Researcher: The target is a carboxypeptidase regulatory-like domain-containing protein from Planctomycetia: MLRVPLVLCLLAAGCSGGPKLAEVEGVVKLNGKPLSGIQVEFWPEGSGPRSIGVTDEQGRFTLSSDDGKKKGAVVGKHKVVLKDVGVMGDKFLGRAGENVDMTKGQKPRIGGQYADPTKTPLTRDVTTGKCNIELDLKDP

The starting nanobody, numbered sequentially, is: QVQLVESGGGLVQPRGSLRLSCAASGFTDNVILSSWYRQAPGKEREMVSTIRWFDSRTNYSDSVKGRFTISRDNAKNTVYLHMNSLKPEDTAVYYCNARYAFGSPWGQGTQVTVSS

Here is the predicted structure of the unmutated complex.
């Protein structure tokens, strides 16, 4: 069971966590190294929409609600799902794009348990104010 | 939520060049992949080119490799298709598509006609 210590955000001046959402940014690392092309999903344990982001070349992500309408994530506890979109083939990218195979000759960089909301070991708290969340994975 | 608008199509002579643009507006965060597709009369829509936003890796169909180049401009939320050495077979309506975590909007298309 992978455990990643959480350092909760301290408030930036002027941040407001409105009644339901707070801004979230963070970084995904594998064994201390930034990991690009990871889709990060925050699944609230309470009510509210999921929030999703994708890591950039520096491993950094920001979250938006999965309906594409609002920045941030619902305040509260979330299960965190990670999907390696950097190794997914054409079929992940849509039917009409079937002849692009970006995963040929590559294995997923992170364990499959992270991609399953019922198996992921990752949870994080989203608090009011701006959150900066680190996800440092230790598996292969 | 995200709208895509293509522009830059038109009538061009064989061996000519065009640059197509696909401008995104609305909530444009977290784009994963942008693509150009085309559809000639009486044919199925086919993929032309893709670009992965997080690492800029590109891909092209065999019919356009070496002649077309996809690129992006993050500041303008715009993806381009630079088309060189155009052939009558490239005549089609060109569509852009973008993959977001929350959906995959399409543009309305822009006509490219290469005279025979």
């Amino acid at each position: 069971m992978l455990r990643v210590p959480l350092v909760l955000c301290l408030l930036a001046a002027g941040c407001s966590g409105g009644p339901k959402l707070a801004e979230v940014e963070g970084v995904v690392k594998l064994n201390g190294k930034p990991l690009s092309g990871i889709q990060v999903e925050f699944w609230p344990e309470g009510s509210g929409p999921r929030s999703i982001g994708v890591t950039d070349e520096q491993g950094r992500f920001t979250l938006s609600s999965d309906d594409g309408k609002k920045k941030g994530a619902v305040v509260g506890k979330h299960k965190v799902v990670l999907k390696d979109v950097g190794v997914m083939g054409d079929k992940f990218l849509g039917r009409a794009g079937e002849n692009v195979d970006m995963t040929k000759g590559q294995k997923p960089r992170i364990g499959g348990q992270y991609a399953d909301p019922t198996k992921t070991p990752l949870t994080r708290d989203v608090t009011t104010g701006k959150c900066n969340i680190e996800l440092d994975l230790k598996d292969p | 939520q995200v709208q895509l608008v293509e522009s830059g199509g038109g009538l061009v002579q064989p061996r000519g060049s065009l640059r197509l643009s696909c401008a995104a507006s609305g909530f444009t965060d977290n784009v994963i992949l942008s693509s150009w597709y085309r559809q000639a009369p009486g044919k199925e829509r086919e993929m032309v080119s893709t670009i992965r936003w997080f690492d800029s890796r590109t891909n092209y169909s065999d019919s356009v490799k070496g002649r077309f180049t996809i690129s992006r401009d993050n500041a303008k939320n715009t993806v381009y298709l630079h088309m060189n050495s155009l052939k009558p077979e490239d005549t089609a309506v060109y569509y852009c598509n973008a993959r977001y975590a929350f959906g995959s909007p399409w543009g309305q298309g822009t006509q490219v006609t290469v005279s025979s």

Modeller: All structures and binding effects here are computed, not measured, and may be mistaken.

Researcher: Assume leucine goes in place of the binder's Asp55, in CDR2. Is binding predicted to drop?

Modeller: Yes, it is predicted to drop. Asp55 only grazes target Glu57, while leucine rests against target Gly86. Despite other new contacts, binder Asn30 loses its hydrogen bond to the target's Thr62 backbone, which may be the cost.

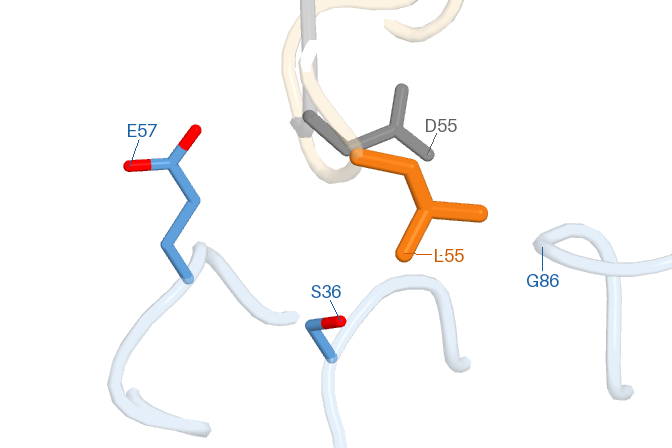
Leucine in place of Asp55 near target Ser36, Glu57 and Gly86, with the old side chain gray, the new one orange and target residues blue. In every panel, a dashed line is a polar contact in that particular model; some don't hold up in repeat predictions, and the text doesn't count them.

Researcher: Is tyrosine in place of Phe27 in CDR1, with aspartate in place of Thr50 in CDR2, an improvement?

Modeller: No, it's a predicted step backward. Phe27 lies against target Gly68, Lys70 and Lys71; tyrosine keeps only Gly68. Aspartate brings a charge near the target's nonpolar Phe92. Either change could be responsible.

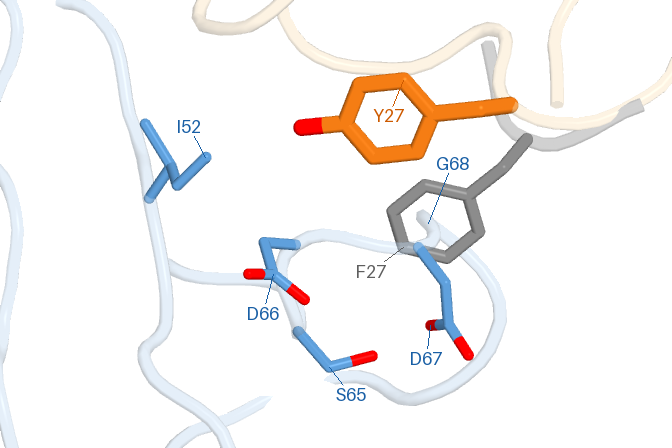
Tyrosine in place of Phe27, with the old binder overlaid on the new pose, near target Asp66, Asp67 and Gly68.

Researcher: Would a variant with phenylalanine in place of Trp53 beat the baseline?

Modeller: Probably not; they'd be even. This CDR2 tryptophan has no lasting target contact, and phenylalanine only skims target Glu57. The starting design remains the baseline.

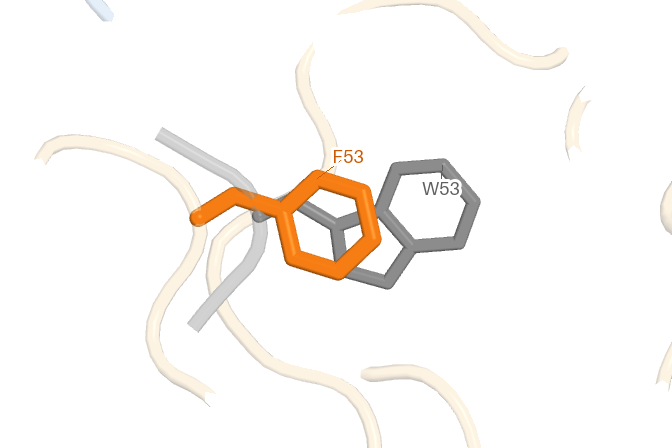
Phenylalanine in place of Trp53, with no target residue close enough to draw.

Researcher: Does arginine in place of Phe54, in CDR2, favour binding or disfavour it?

Modeller: It strongly disfavours it, in the prediction. The ring sits against target Gly37, Val85 and Gly86, a nonpolar patch that plausibly suits a charge poorly. The variant can't be placed reliably, so its contacts are unknown.

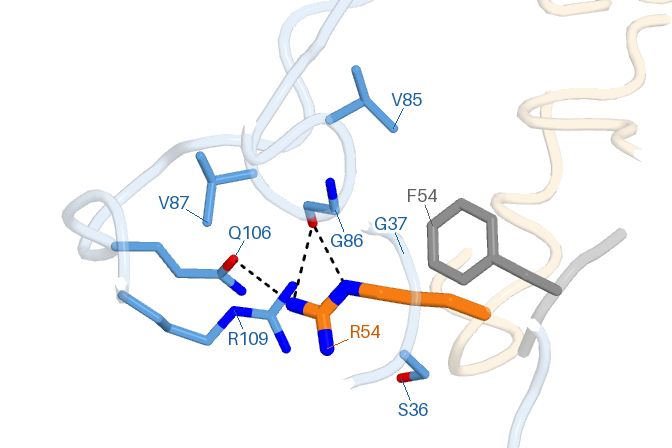
Arginine in place of Phe54, near target Gly37, Val85, Gly86 and Arg109.

Researcher: Does serine in place of Arg52, also in CDR2, strengthen the binder's hold?

Modeller: No, predicted binding gets weaker. Arg52 hydrogen-bonds to the target's Gly86 backbone and lies along its Met102. Serine seems too short for either. Binder Arg57 picks up the Gly86 bond, apparently without making up the loss.

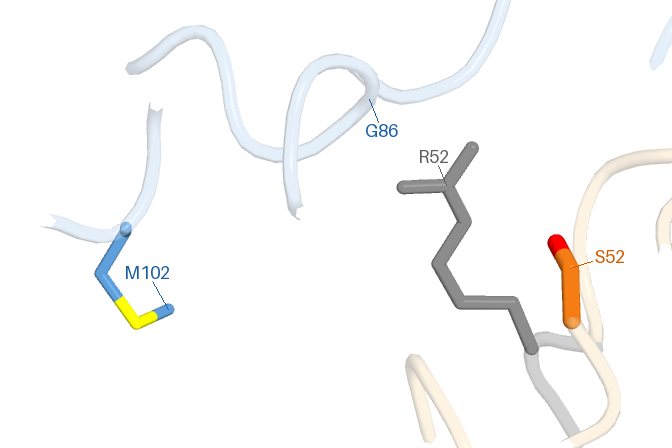
Serine in place of Arg52, near target Gly86 and Met102.

Researcher: Would leucine in place of Phe54 make the binder better?

Modeller: Probably not; it looks worse. Leucine touches target Ser36 and Gly37 but misses Val85 and Gly86, and binder Asn30 loses its bond to target Thr62. Being nonpolar seems insufficient without the ring's breadth.

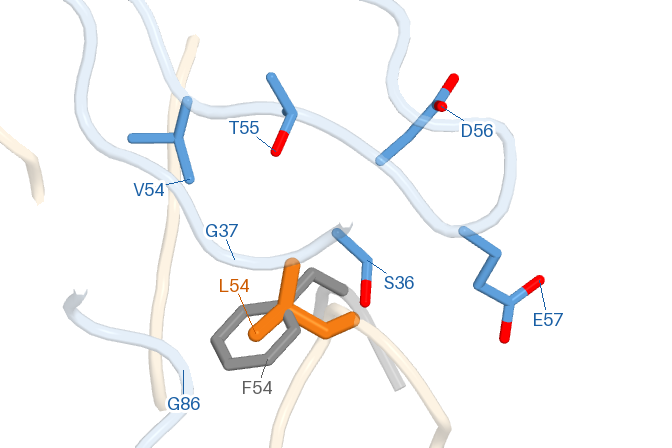
Leucine in place of Phe54, near target Ser36, Gly37 and Gly86.

Researcher: Assume serine goes in place of Phe54. Is binding predicted to drop?

Modeller: Yes, the prediction is a drop. Serine reaches only target Ser36. Binder Ile32 now meets target Val85, but Asn30's bond to target Thr62 goes again. A small polar group presumably leaves too much of the patch uncovered.

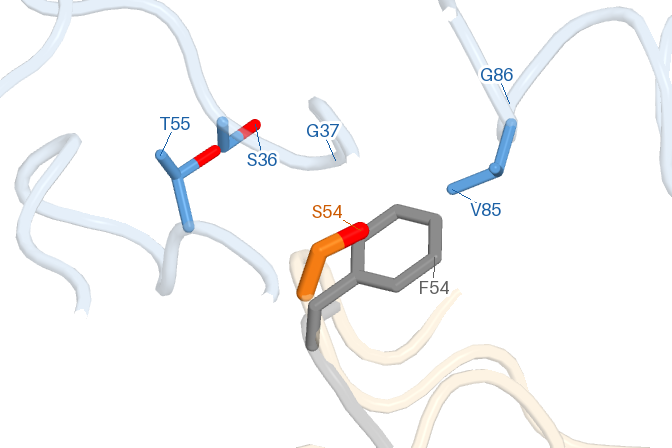
Serine in place of Phe54, near target Ser36, Gly37 and Val85.

Researcher: Does valine in place of Phe27, with glycine in place of Asp55, improve on the baseline?

Modeller: No, it's predicted to be a setback. Like tyrosine, valine keeps target Gly68 but loses both lysines. Glycine's backbone hydrogen-bonds to target Glu57 and binder Arg57 pairs with target Asp90, yet Asn30's bond to target Thr62 disappears. The two changes can't be judged separately.

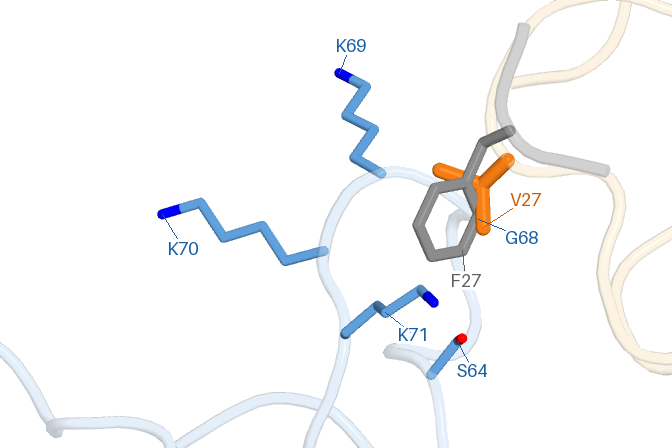
Valine in place of Phe27, near target Gly68, Lys70 and Lys71.

Researcher: Would a variant with arginine in place of Ser56, in CDR2, beat the baseline?

Modeller: Most likely, yes. Serine makes no stable target contact, whereas the long, positive arginine forms a salt bridge with target Glu57. That probably explains the gain, and this variant becomes the baseline.

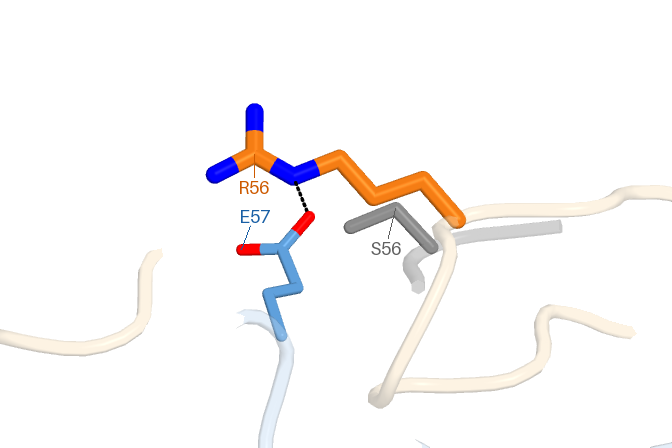
Arginine in place of Ser56, beside target Glu57.

Researcher: In CDR3, do glycine in place of Arg99 and histidine in place of Phe102 favour binding?

Modeller: They're predicted to disfavour it. In this baseline Phe102 touches only target Gly68, and histidine adds Asp66 and Asp67. Neither arginine nor glycine at 99 holds a contact, so the contacts don't explain the decline.

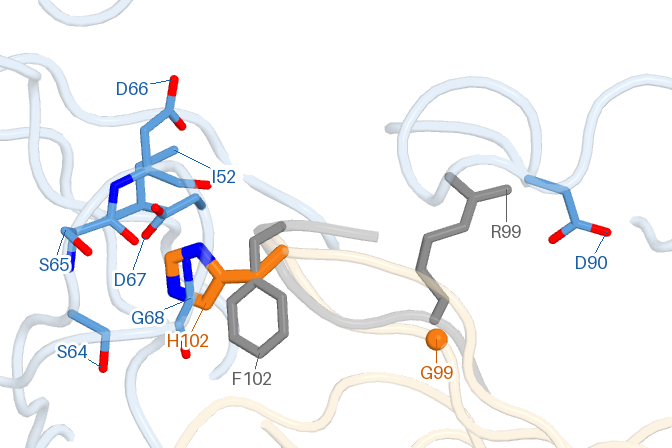
Histidine in place of Phe102 and glycine in place of Arg99, near target Asp66, Asp67, Gly68 and Asp90.

Researcher: Does valine in place of Ile32, in CDR1, strengthen the hold?

Modeller: No, modelled binding weakens. Both side chains meet target Val54, and binder Asn30 now does too. No lost contact accounts for it, though valine, one carbon smaller, may fill the space less well.

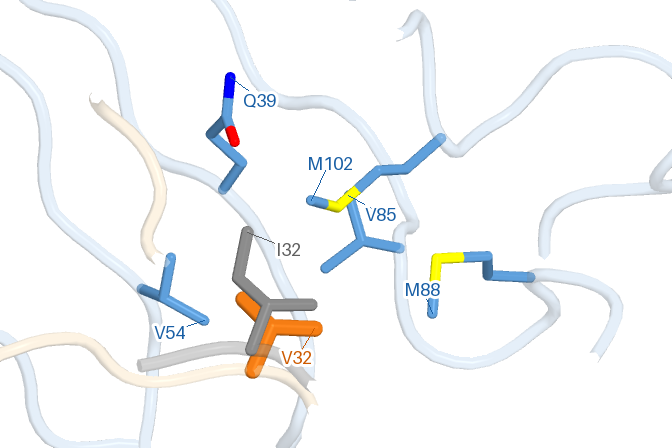
Valine in place of Ile32, near target Val54 and Val85.

Researcher: Would proline in place of Ala101 and tyrosine in place of Phe102 make the binder better?

Modeller: Probably, yes. Proline keeps alanine's contact with target Ile52 and adds Val54, and it may stiffen CDR3. Tyrosine keeps target Gly68 and adds Asp67. Binder Asn30 and Leu33 also gain contacts, with target Val54 and Met102 respectively. The credit belongs to the pair, and both join Arg56 in the baseline.

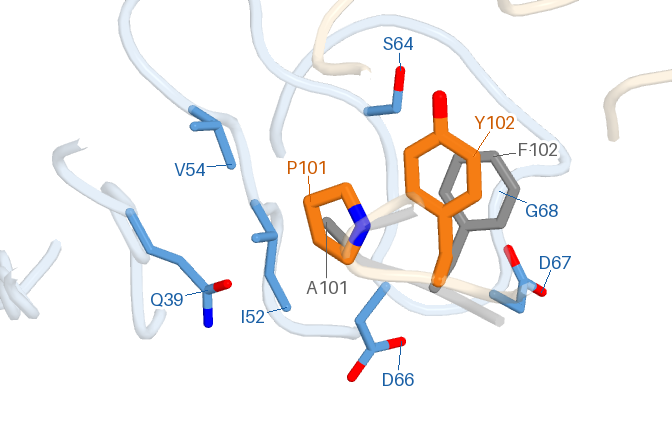
Tyrosine in place of Phe102 and proline in place of Ala101, near target Ile52, Val54, Asp67 and Gly68.

Researcher: Assume histidine goes in place of Asn30 in CDR1, and lysine in place of Arg57 in CDR2. Is binding predicted to drop?

Modeller: Yes, it's expected to fall. Asn30 hydrogen-bonds to the target backbone at Val54 and Thr62; histidine trades both for a bond to Ser64. Arg57 bonds to the target backbone at Met102 and Thr103, while lysine holds nothing consistently. Either loss could matter.

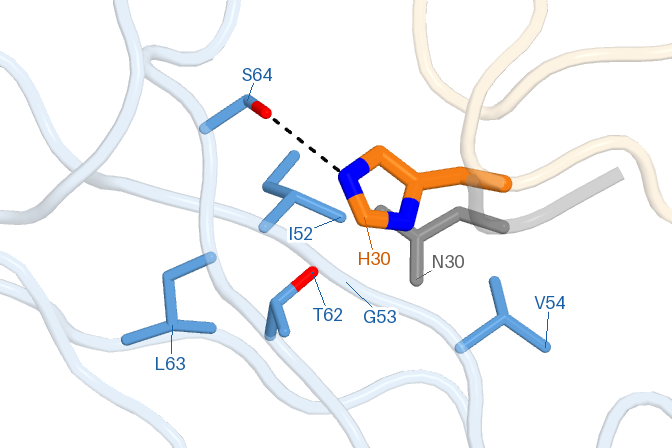
Histidine in place of Asn30, near target Gly53, Val54, Thr62 and Ser64.

Researcher: Is glutamate in place of Leu33, in CDR1, an improvement?

Modeller: No, it's a large predicted step backward. Leucine nestles against target Met102. Glutamate instead touches target Phe92 and comes close to Asp90, so it probably suffers both repulsion and the cost of burying a charge.

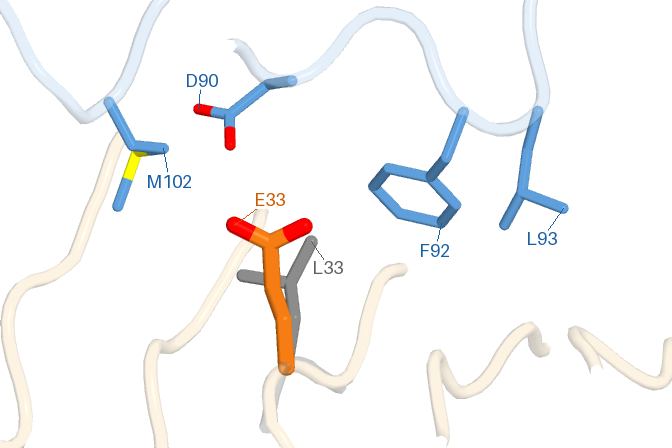
Glutamate in place of Leu33, near target Asp90, Phe92 and Met102.

Researcher: Would a variant with alanine in place of Asn59, in CDR2, beat the baseline?

Modeller: Most likely it would. Asparagine presses against target Met102, while alanine only brushes it and Val100. Binder Arg52 loses its packing against Met102, but Leu33 gains target Asp90 and Phe92, and framework Tyr37 bonds to the target's Leu93 backbone. The smaller side chain may let this target loop settle closer. Alanine joins the baseline.

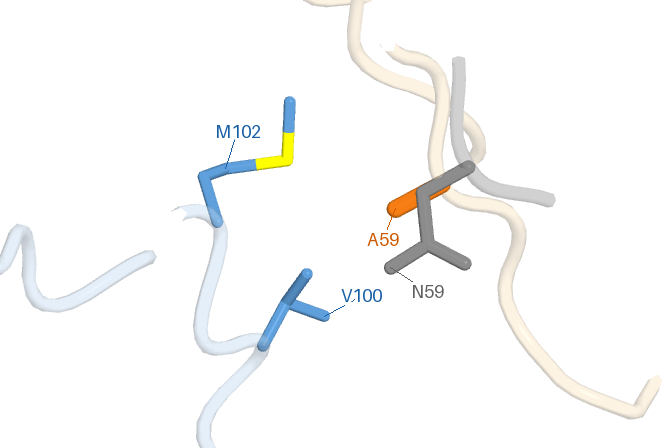
Alanine in place of Asn59, near target Val100 and Met102.

Researcher: Does isoleucine in place of Thr58, next door, favour binding or disfavour it?

Modeller: Neither, it seems. Both side chains merely graze target Met102. Binder Leu33 loses target Phe92 with little predicted consequence, and the baseline keeps threonine.

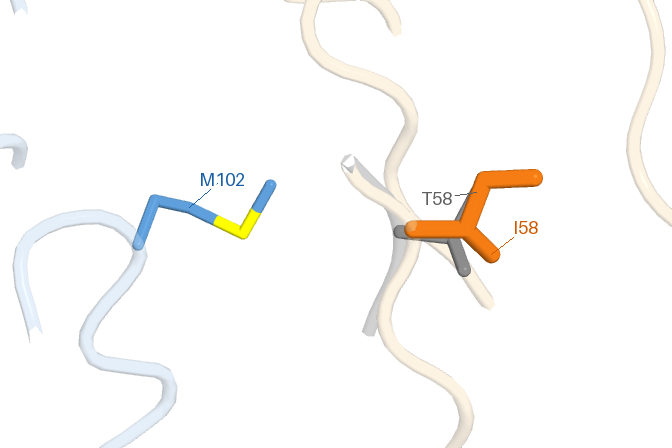
Isoleucine in place of Thr58, near target Met102.

Researcher: On the present baseline, does arginine in place of Phe54 strengthen the hold?

Modeller: No, predicted binding gets much weaker. Arginine keeps the ring's contacts with target Ser36 and Gly37, but loses Val85 and approaches target Arg109, where like charges presumably repel. Binder Asn30 and Met47 also lose their bonds to the target backbone at Thr62 and Leu93.

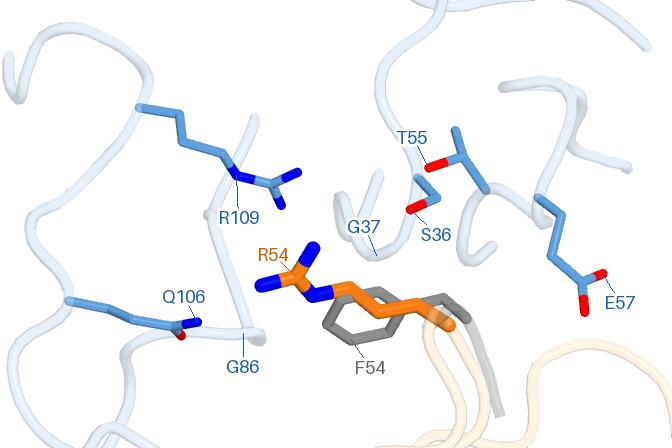
Arginine in place of Phe54, near target Ser36, Gly37 and Arg109.

Researcher: Which design comes out best overall?

Modeller: The one carrying Arg56, Ala59, Pro101 and Tyr102. It is predicted to bind far better than the start, with a confidently modelled interface. Its sequence is: QVQLVESGGGLVQPRGSLRLSCAASGFTDNVILSSWYRQAPGKEREMVSTIRWFDRRTAYSDSVKGRFTISRDNAKNTVYLHMNSLKPEDTAVYYCNARYPYGSPWGQGTQVTVSS

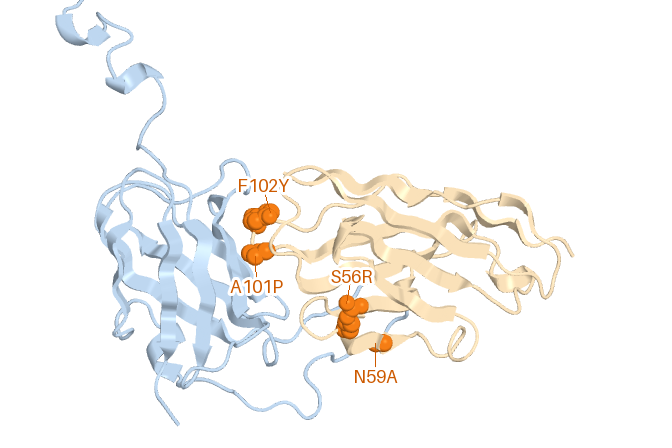
The final complex, with the target pale blue, the binder pale orange and side chains that differ from the start as orange spheres.

Researcher: What does this target want from a binder?

Modeller: The predictions favour nonpolar side chains of the right size: binder Phe54 over target Gly37 and Val85, Ile32 on target Val54, and Leu33 against target Phe92 and Met102. They also favour a long arginine at binder 52 to reach the target backbone, another at 56 to pair with target Glu57, and a small alanine at 59.

In CDR3, Pro101 and Tyr102 are favoured together, covering target Ile52, Val54, Asp67 and Gly68. Binder Phe27, along the target's lysine-rich loop, and the backbone-bonding Asn30 and Arg57 look worth keeping, though they change only in paired variants. Binder positions 53 and 58 tolerate the changes tried.

The predictions argue against shrinking the binder's side chains at 32, 52 or 54, or putting leucine at 55. Above all, they disfavour putting a charge on a nonpolar patch beside a like charge, as with glutamate at 33 near target Asp90 or arginine at 54 near target Arg109.